Scientist: The target is a bacterial ESAT-6-like protein: MSKMNVTPEMLRSTKAQMENHITEANSLVQQYLATHQDAMGAIWQGPAGMASMTTAAHLEQELRQTTDGLQGMAHGLGNAADLVEQHEEEQARAMTSFAQV

The starting design is an 82-residue minibinder: MSLEEIEKNLEKLKKRVDDLRDLVDILKEQVEKEREGSEEDDESEEIVEDLELAIADLEDFIEEIEAVIEEVEKLIEIIKKI

Co-folded model of the target and the binder:
């Protein structure tokens, strides 16, 4: 596997991947909670049902916090892409100014 | 946001993913206990199977997130050398 220079486009592509994972996480939460609700109506009753309901609430909270983390990283990757673009523009200007002197 | 803030956020995300994995492991244990009690009933067995499939989807998601985290770590290390 070859090493590649990092470009703003690569950083923004990775940002888009993270945004897709945010959408996936939301779908997975809804799917799991729906399945869990069916189980509560059939097999998870009484003390076992109370324990599983507590765990499901923690799962929803942890998936939300993970989604928040993914959003933060997606934002960070966008900022990194902007920094790489700015650095490339500064080098181009410095090269142009140096050649004119 | 500086590269240091990005690295800090990445470490927080890694911790969140570890916590998420721990919760998924707890769910697997709870479902395993219910499967042992419900294997004598066809309707209960179907519900347990549905739970197991949903948990497997969560495990696959966790693996996908971990892979993206590794990719971001590599990208950040390259940017720091620029």
């Amino acid at each position: 596997m070859s090493k590649m220079n990092v470009t703003p486009e690569m950083l923004r592509s990775t940002k888009a991947q993270m945004e897709n994972h945010i959408t996936e996480a939301n779908s997975l939460v809804q799917q799991y909670l729906a399945t869990h609700q069916d189980a509560m109506g059939a097999i998870w009753q009484g003390p076992a049902g109370m324990a599983s309901m507590t765990t499901a609430a923690h799962l929803e909270q942890e998936l939300r916090q993970t989604t928040d983390g993914l959003q933060g990283m997606a934002h960070g990757l966008g900022n990194a892409a902007d920094l790489v673009e700015q650095h490339e523009e500064e080098q181009a200007r410095a090269m142009t100014s140096f050649a004119q002197v | 946001m500086s590269l240091e803030e990005i690295e800090k956020n990445l470490e927080k995300l890694k911790k969140r993913v570890d916590d998420l994995r721990d919760l998924v492991d707890i769910l697997k244990e709870q479902v395993e206990k219910e499967r042992e009690g419900s294997e004598e009933d066809d309707e209960s067995e179907e519900i347990v199977e549905d739970l197991e499939l949903a948990i497997a989807d969560l495990e696959d998601f966790i693996e996908e997130i971990e892979a993206v985290i590794e990719e971001v770590e590599k990208l950040i290390e390259i940017i720091k050398k620029i």

Where do they meet?

Colleague: The binder's two helices lie along a mostly helical target surface. It includes hydrophobic residues such as L28, Y32, L63, L70 and M73, the acids E24 and E62, and a loop bearing I43 and W44. Nothing here rests on binding measurements; structures and outcomes alike are computed.

Scientist: What happens with D25S and I69K? Neither original residue steadily touches the target.

Colleague: The predicted loss is large, and the variant has no reliable pose. Contacts don't explain it, though lysine replacing a hydrophobic isoleucine might disturb the binder's own fold.

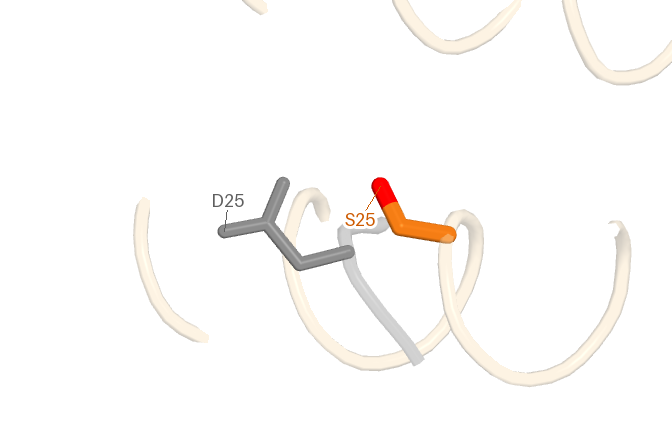
D25S with the variant overlaid on the earlier pose, old side chain gray and new orange; target residues, blue in close-ups, are too distant to appear. Each close-up shows one of several predicted models, with close polar atoms joined by dashes; the text goes by what most predictions agree on, which may be fewer bonds.

Scientist: And L13I with R16M? Binder L13 lies against target G69 and L70, while the arginine hydrogen-bonds to target Q65.

Colleague: Predicted binding is weaker, with the pose uncertain. Methionine cannot reproduce arginine's hydrogen bonding, and isoleucine branches closer to the backbone than leucine, so either could contribute.

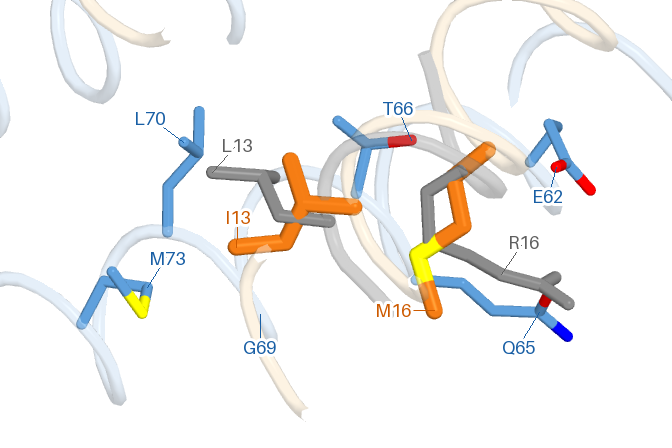
L13I and R16M beside target E62, Q65, G69 and L70.

Scientist: Suppose that leucine changes through L13Y, together with D19Y, whose aspartate sits near the like-charged target E62.

Colleague: Predicted binding is essentially unchanged, so we keep the starting design. Binder Y13 meets target G69 and M73, and binder Y19 rests against target E62. The rings seem to fit, perhaps helped at position 13 by glycine's lack of a side chain, but bring no net benefit.

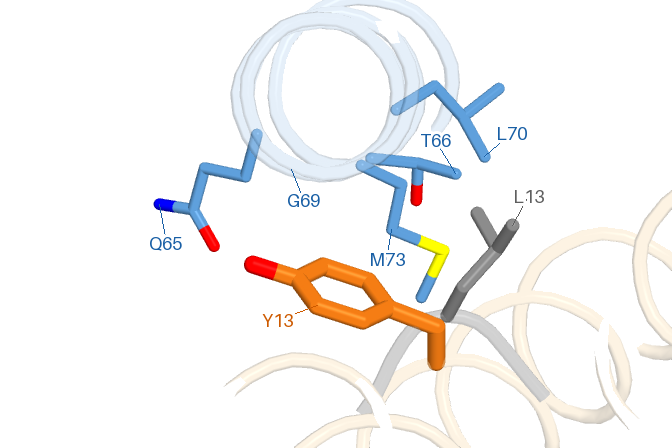
L13Y near target G69, L70 and M73.

Scientist: How about L10Q and E64D? The leucine touches target M73; the glutamate touches target H21 and lies near target E24.

Colleague: That gives a predicted loss and no dependable pose. Glutamine makes a hydrophobic contact polar, while aspartate holds the same charge on a shorter side chain. Their effects can't be separated.

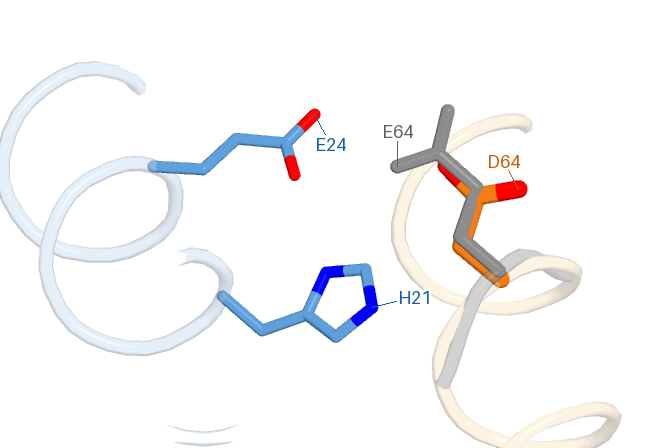
E64D beside target H21 and E24.

Scientist: What of L20F and L27R? Binder L20 contacts target L63, and binder L27 contacts target Y32, T55 and L59.

Colleague: Predicted binding weakens, and the binder's placement is unclear. A bulky ring could crowd the first site, or arginine's charge could be unwelcome in the largely hydrophobic second.

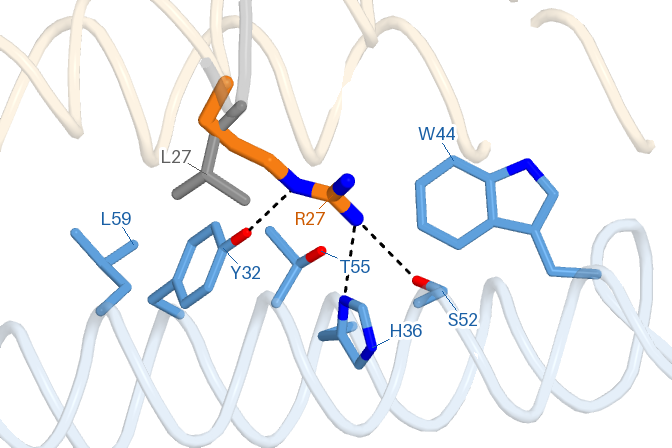
L27R among target Y32, W44, T55 and L59.

Scientist: Take D60A and V68A. The aspartate has no regular partner, and the valine touches target M18.

Colleague: This is a predicted gain, and it becomes the best design so far. Binder A68 still reaches target M18, while A60 stays clear of the target. With contacts so similar, the reason is unclear; alanine's preference for helices may steady the binder.

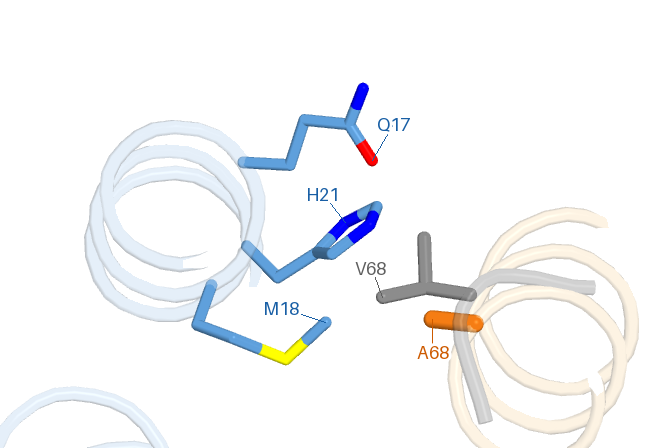
V68A near target Q17, M18 and H21.

Scientist: On that background, what do R16H and E34K do? The arginine now forms a salt bridge with target E62 besides bonding to Q65, and the glutamate hydrogen-bonds to target W44.

Colleague: Predicted binding is weaker. The histidine hydrogen-bonds to target E62 but loses the salt bridge and the Q65 bond. The lysine rests on target I43 instead of W44. Losing either set of polar interactions could be responsible.

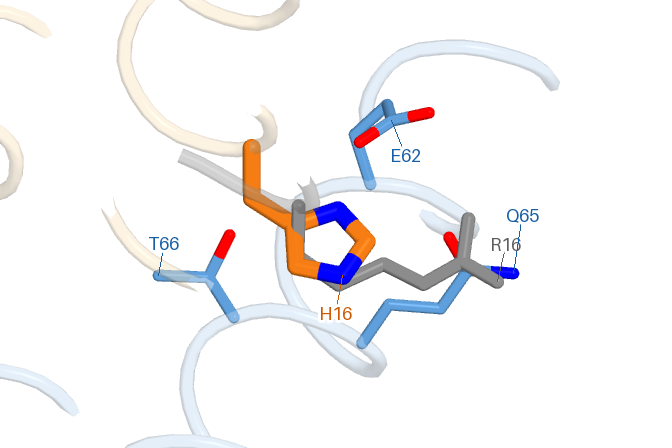
R16H beside target E62, Q65 and T66.

Scientist: What about E64V alone? That glutamate still sits near the negative charge of target E24.

Colleague: It produces a large predicted loss. The valine touches target H21 and E24, but the pose shifts, and the binder's first helix loses contacts with target Y32, T55 and G69. Valine may suit this polar patch, or the helix, poorly. Removing an apparent repulsion needn't help.

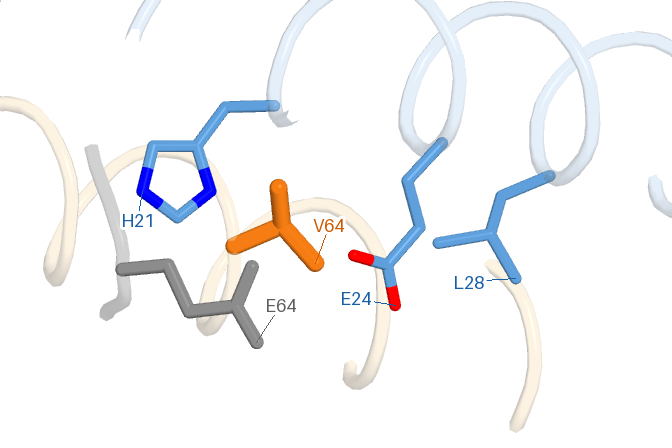
E64V with target H21, E24 and L28.

Scientist: Consider D19N and D57Q. The first aspartate is near target E62, and the second only grazes target L28.

Colleague: Predicted binding is stronger, so both are carried forward. Binder N19 only brushes target E62, without the charge repulsion. Binder Q57 lies against target Q31 and Y32 and hydrogen-bonds to T35. Glutamine's longer reach may matter, especially since removing the same charge with D19Y brought no gain in its pairing, but neither mutation is isolated.

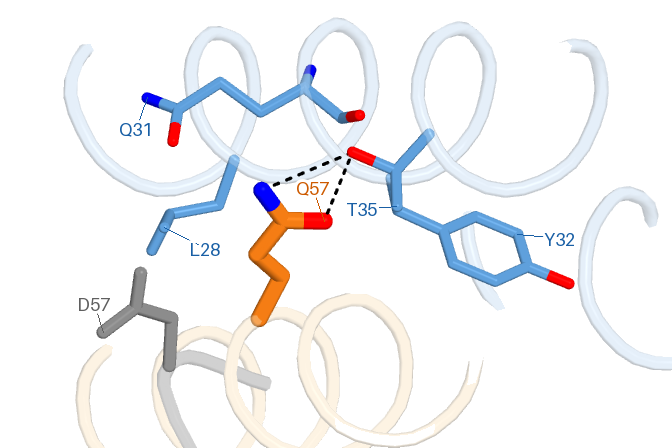
D57Q near target L28, Q31, Y32 and T35.

Scientist: And E71S with L75F? The glutamate rests against target Q17, the leucine against target L11 and T14.

Colleague: Predicted binding is much weaker. The serine makes only faint contact, while the phenylalanine keeps the leucine's partners and adds target L77. The ring may fit awkwardly despite that addition, or serine may weaken the helix.

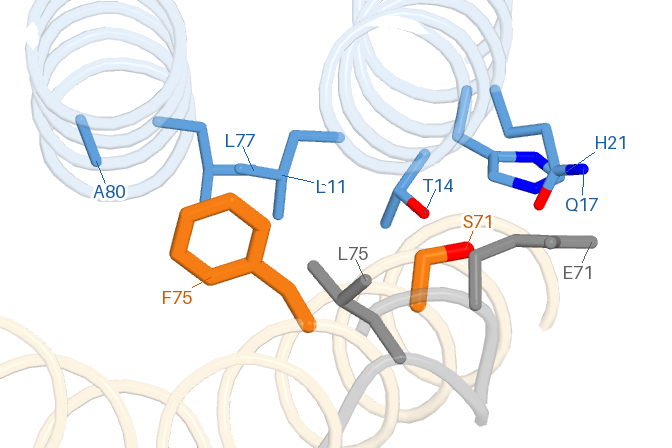
L75F and E71S near target L11, T14, Q17 and L77.

Scientist: What follows from L23N and L53P? Binder L23 meets target H58, L59 and E62, and binder L53 meets target T35.

Colleague: A large predicted loss, with a shifted pose. The asparagine retains target H58 and L59, the proline has no steady partner, and binder R16 loses its salt bridge. Proline lacks the backbone hydrogen a helix needs, making it a suspect, although asparagine also sacrifices hydrophobic packing.

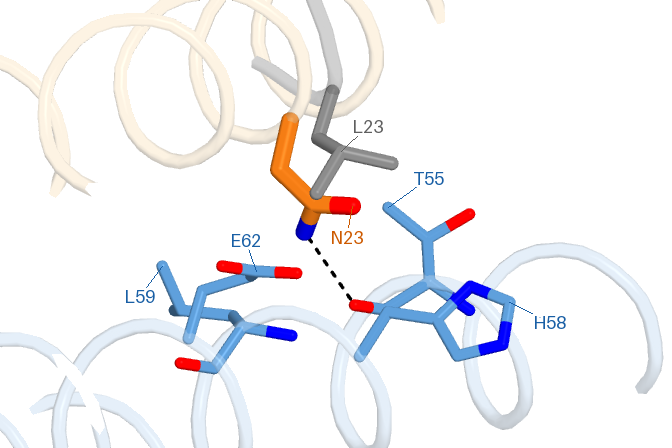
L23N beside target H58, L59 and E62.

Scientist: How do I47A and A54M fare? The isoleucine touches target I43, and the alanine touches target Y32 and T35.

Colleague: They give a predicted gain and join the best design so far. Binder A47 now contacts target W44, while M54 keeps the alanine's partners and extends to target H36. Flexible methionine may fill spare room as the smaller alanine eases the fit against the loop.

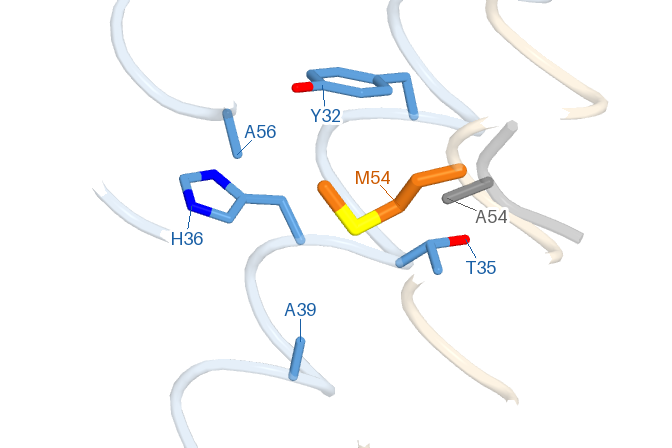
A54M among target Y32, T35, H36 and A39.

Scientist: What does I78G do by itself? That isoleucine sits against target M10.

Colleague: Predicted binding strengthens, and the mutation is kept. Glycine hardly touches target M4 and V6, but the pose moves: binder S2 meets target N79 and A80, and binder E5 hydrogen-bonds to target H75. Although some other contacts disappear, removing bulk may let this end of the binder settle better.

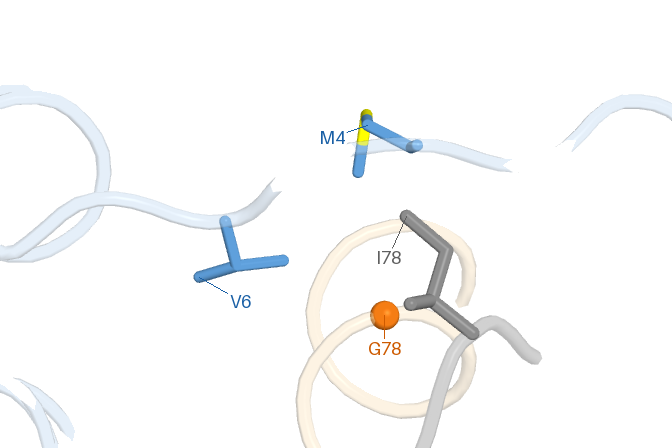
I78G near target M4 and V6, with the old binder overlaid on the new pose.

Scientist: What about L20P and E43Q? The leucine contacts target E62 and L63; the glutamate skims target A42.

Colleague: The predicted loss is large. Proline retains target L63 and glutamine still skims A42, but the pose shifts and binder S2 and E5 lose their recent contacts. A proline distorting the first helix is the likelier cause.

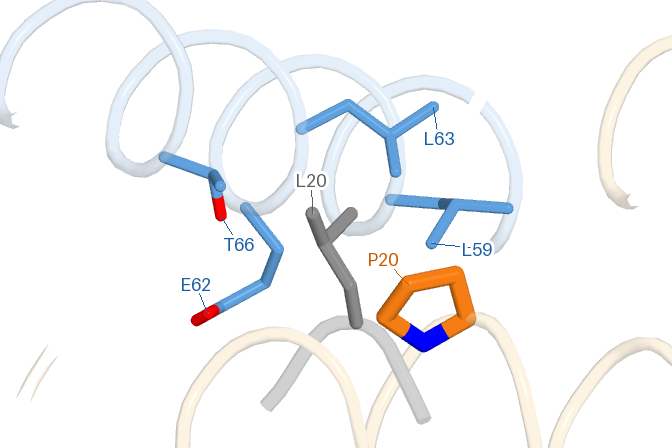
L20P among target L59, E62, L63 and T66.

Scientist: Suppose R16H comes with L51G. The arginine has its bonds to target E62 and Q65, and the leucine touches target T35, A39 and W44.

Colleague: Predicted binding is weaker, and the pose changes. Histidine again keeps a hydrogen bond to target E62 without the salt bridge, while glycine only grazes target I43. Lost hydrophobic packing could matter, as could the lost arginine. Every variant replacing it has fared worse, though always with a second mutation.

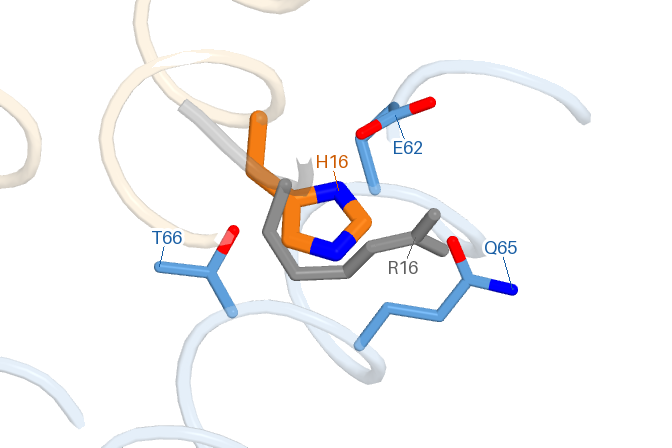
R16H near target E62, Q65 and T66.

Scientist: And E5N with E64L? Binder E5 bonds to target H75, while binder E64 touches target H21, near E24.

Colleague: Predicted binding falls sharply. The asparagine has no lasting contact, and the leucine meets target E24, A25 and L28 in a shifted pose. The lost hydrogen bond may contribute. Leucine favors helices, so if position 64 is also responsible, valine's poor helix preference is unlikely to be the whole story there.

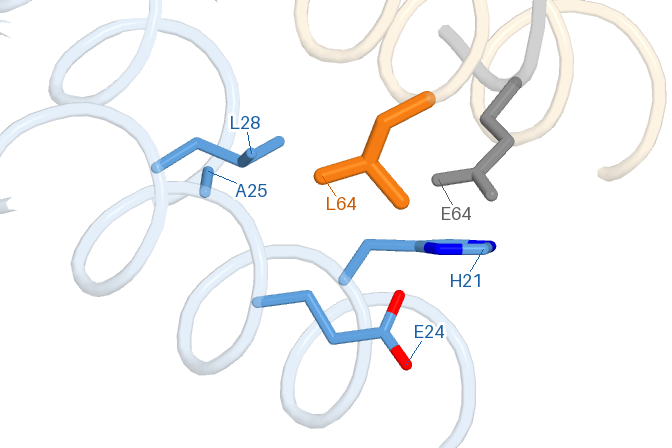
E64L beside target H21, E24, A25 and L28.

Scientist: What about I82N? This terminal isoleucine lightly touches target V6, V84 and H87.

Colleague: There is no appreciable predicted change, and it isn't carried forward. Asparagine has no steady target contact, suggesting those light touches contribute little.

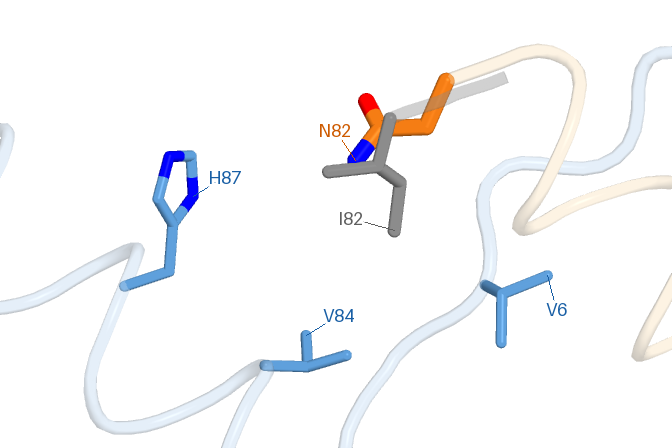
I82N near target V6, V84 and H87.

Scientist: How does N9G do with E64V? The asparagine lies on target G72 and M73, and the glutamate remains by target H21 and E24.

Colleague: The result is a predicted loss. Glycine scarcely reaches target M73, valine touches H21 and E24, and a shift removes contacts from binder S2 and E5. This agrees with E64V alone, although glycine's share is unknown.

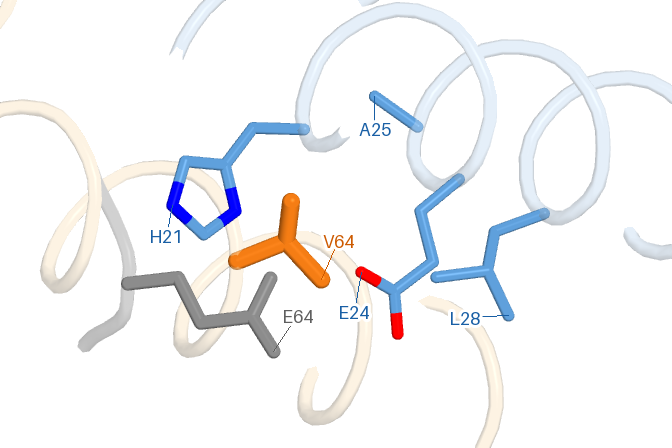
E64V near target H21, E24, A25 and L28.

Scientist: Which design is best overall?

Colleague: The one combining D19N, I47A, A54M, D57Q, D60A, V68A and I78G. Its modelled interface is confident, and predicted binding is much stronger than at the start.

Its sequence is: MSLEEIEKNLEKLKKRVDNLRDLVDILKEQVEKEREGSEEDDESEEAVEDLELMIAQLEAFIEEIEAAIEEVEKLIEGIKKI

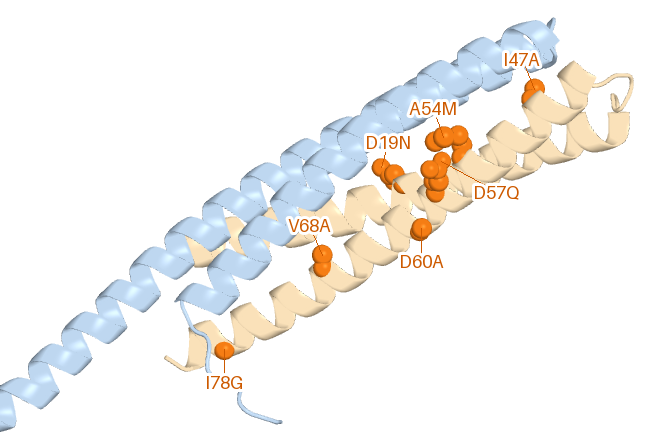
The final complex, with the target pale blue, the binder pale orange and changed side chains as orange spheres.

Scientist: What does this target want from a binder?

Colleague: The predictions favor hydrophobic side chains along both helices. Binder I6, L10 and L13 cover the target's G69 to L77 stretch, and L20, L23 and L58 cover its L59 and L63. Binder L27, V31, L51 and M54 gather around target Y32 and W44, while F61, I65 and L75 extend the contact toward the target's N-terminus.

Around these, they favor binder R16 reaching target E62 and Q65, E5 bonding to target H75, neutral amides at binder positions 19 and 57, and small residues at 47, 68 and 78. Much of this rests on paired mutations; the cleanest evidence supports glycine at 78 and glutamate over valine at 64.

They disfavor prolines within the helices, polar or charged replacements for interface leucines, and hydrophobic replacements for binder E64, even when those make new contacts.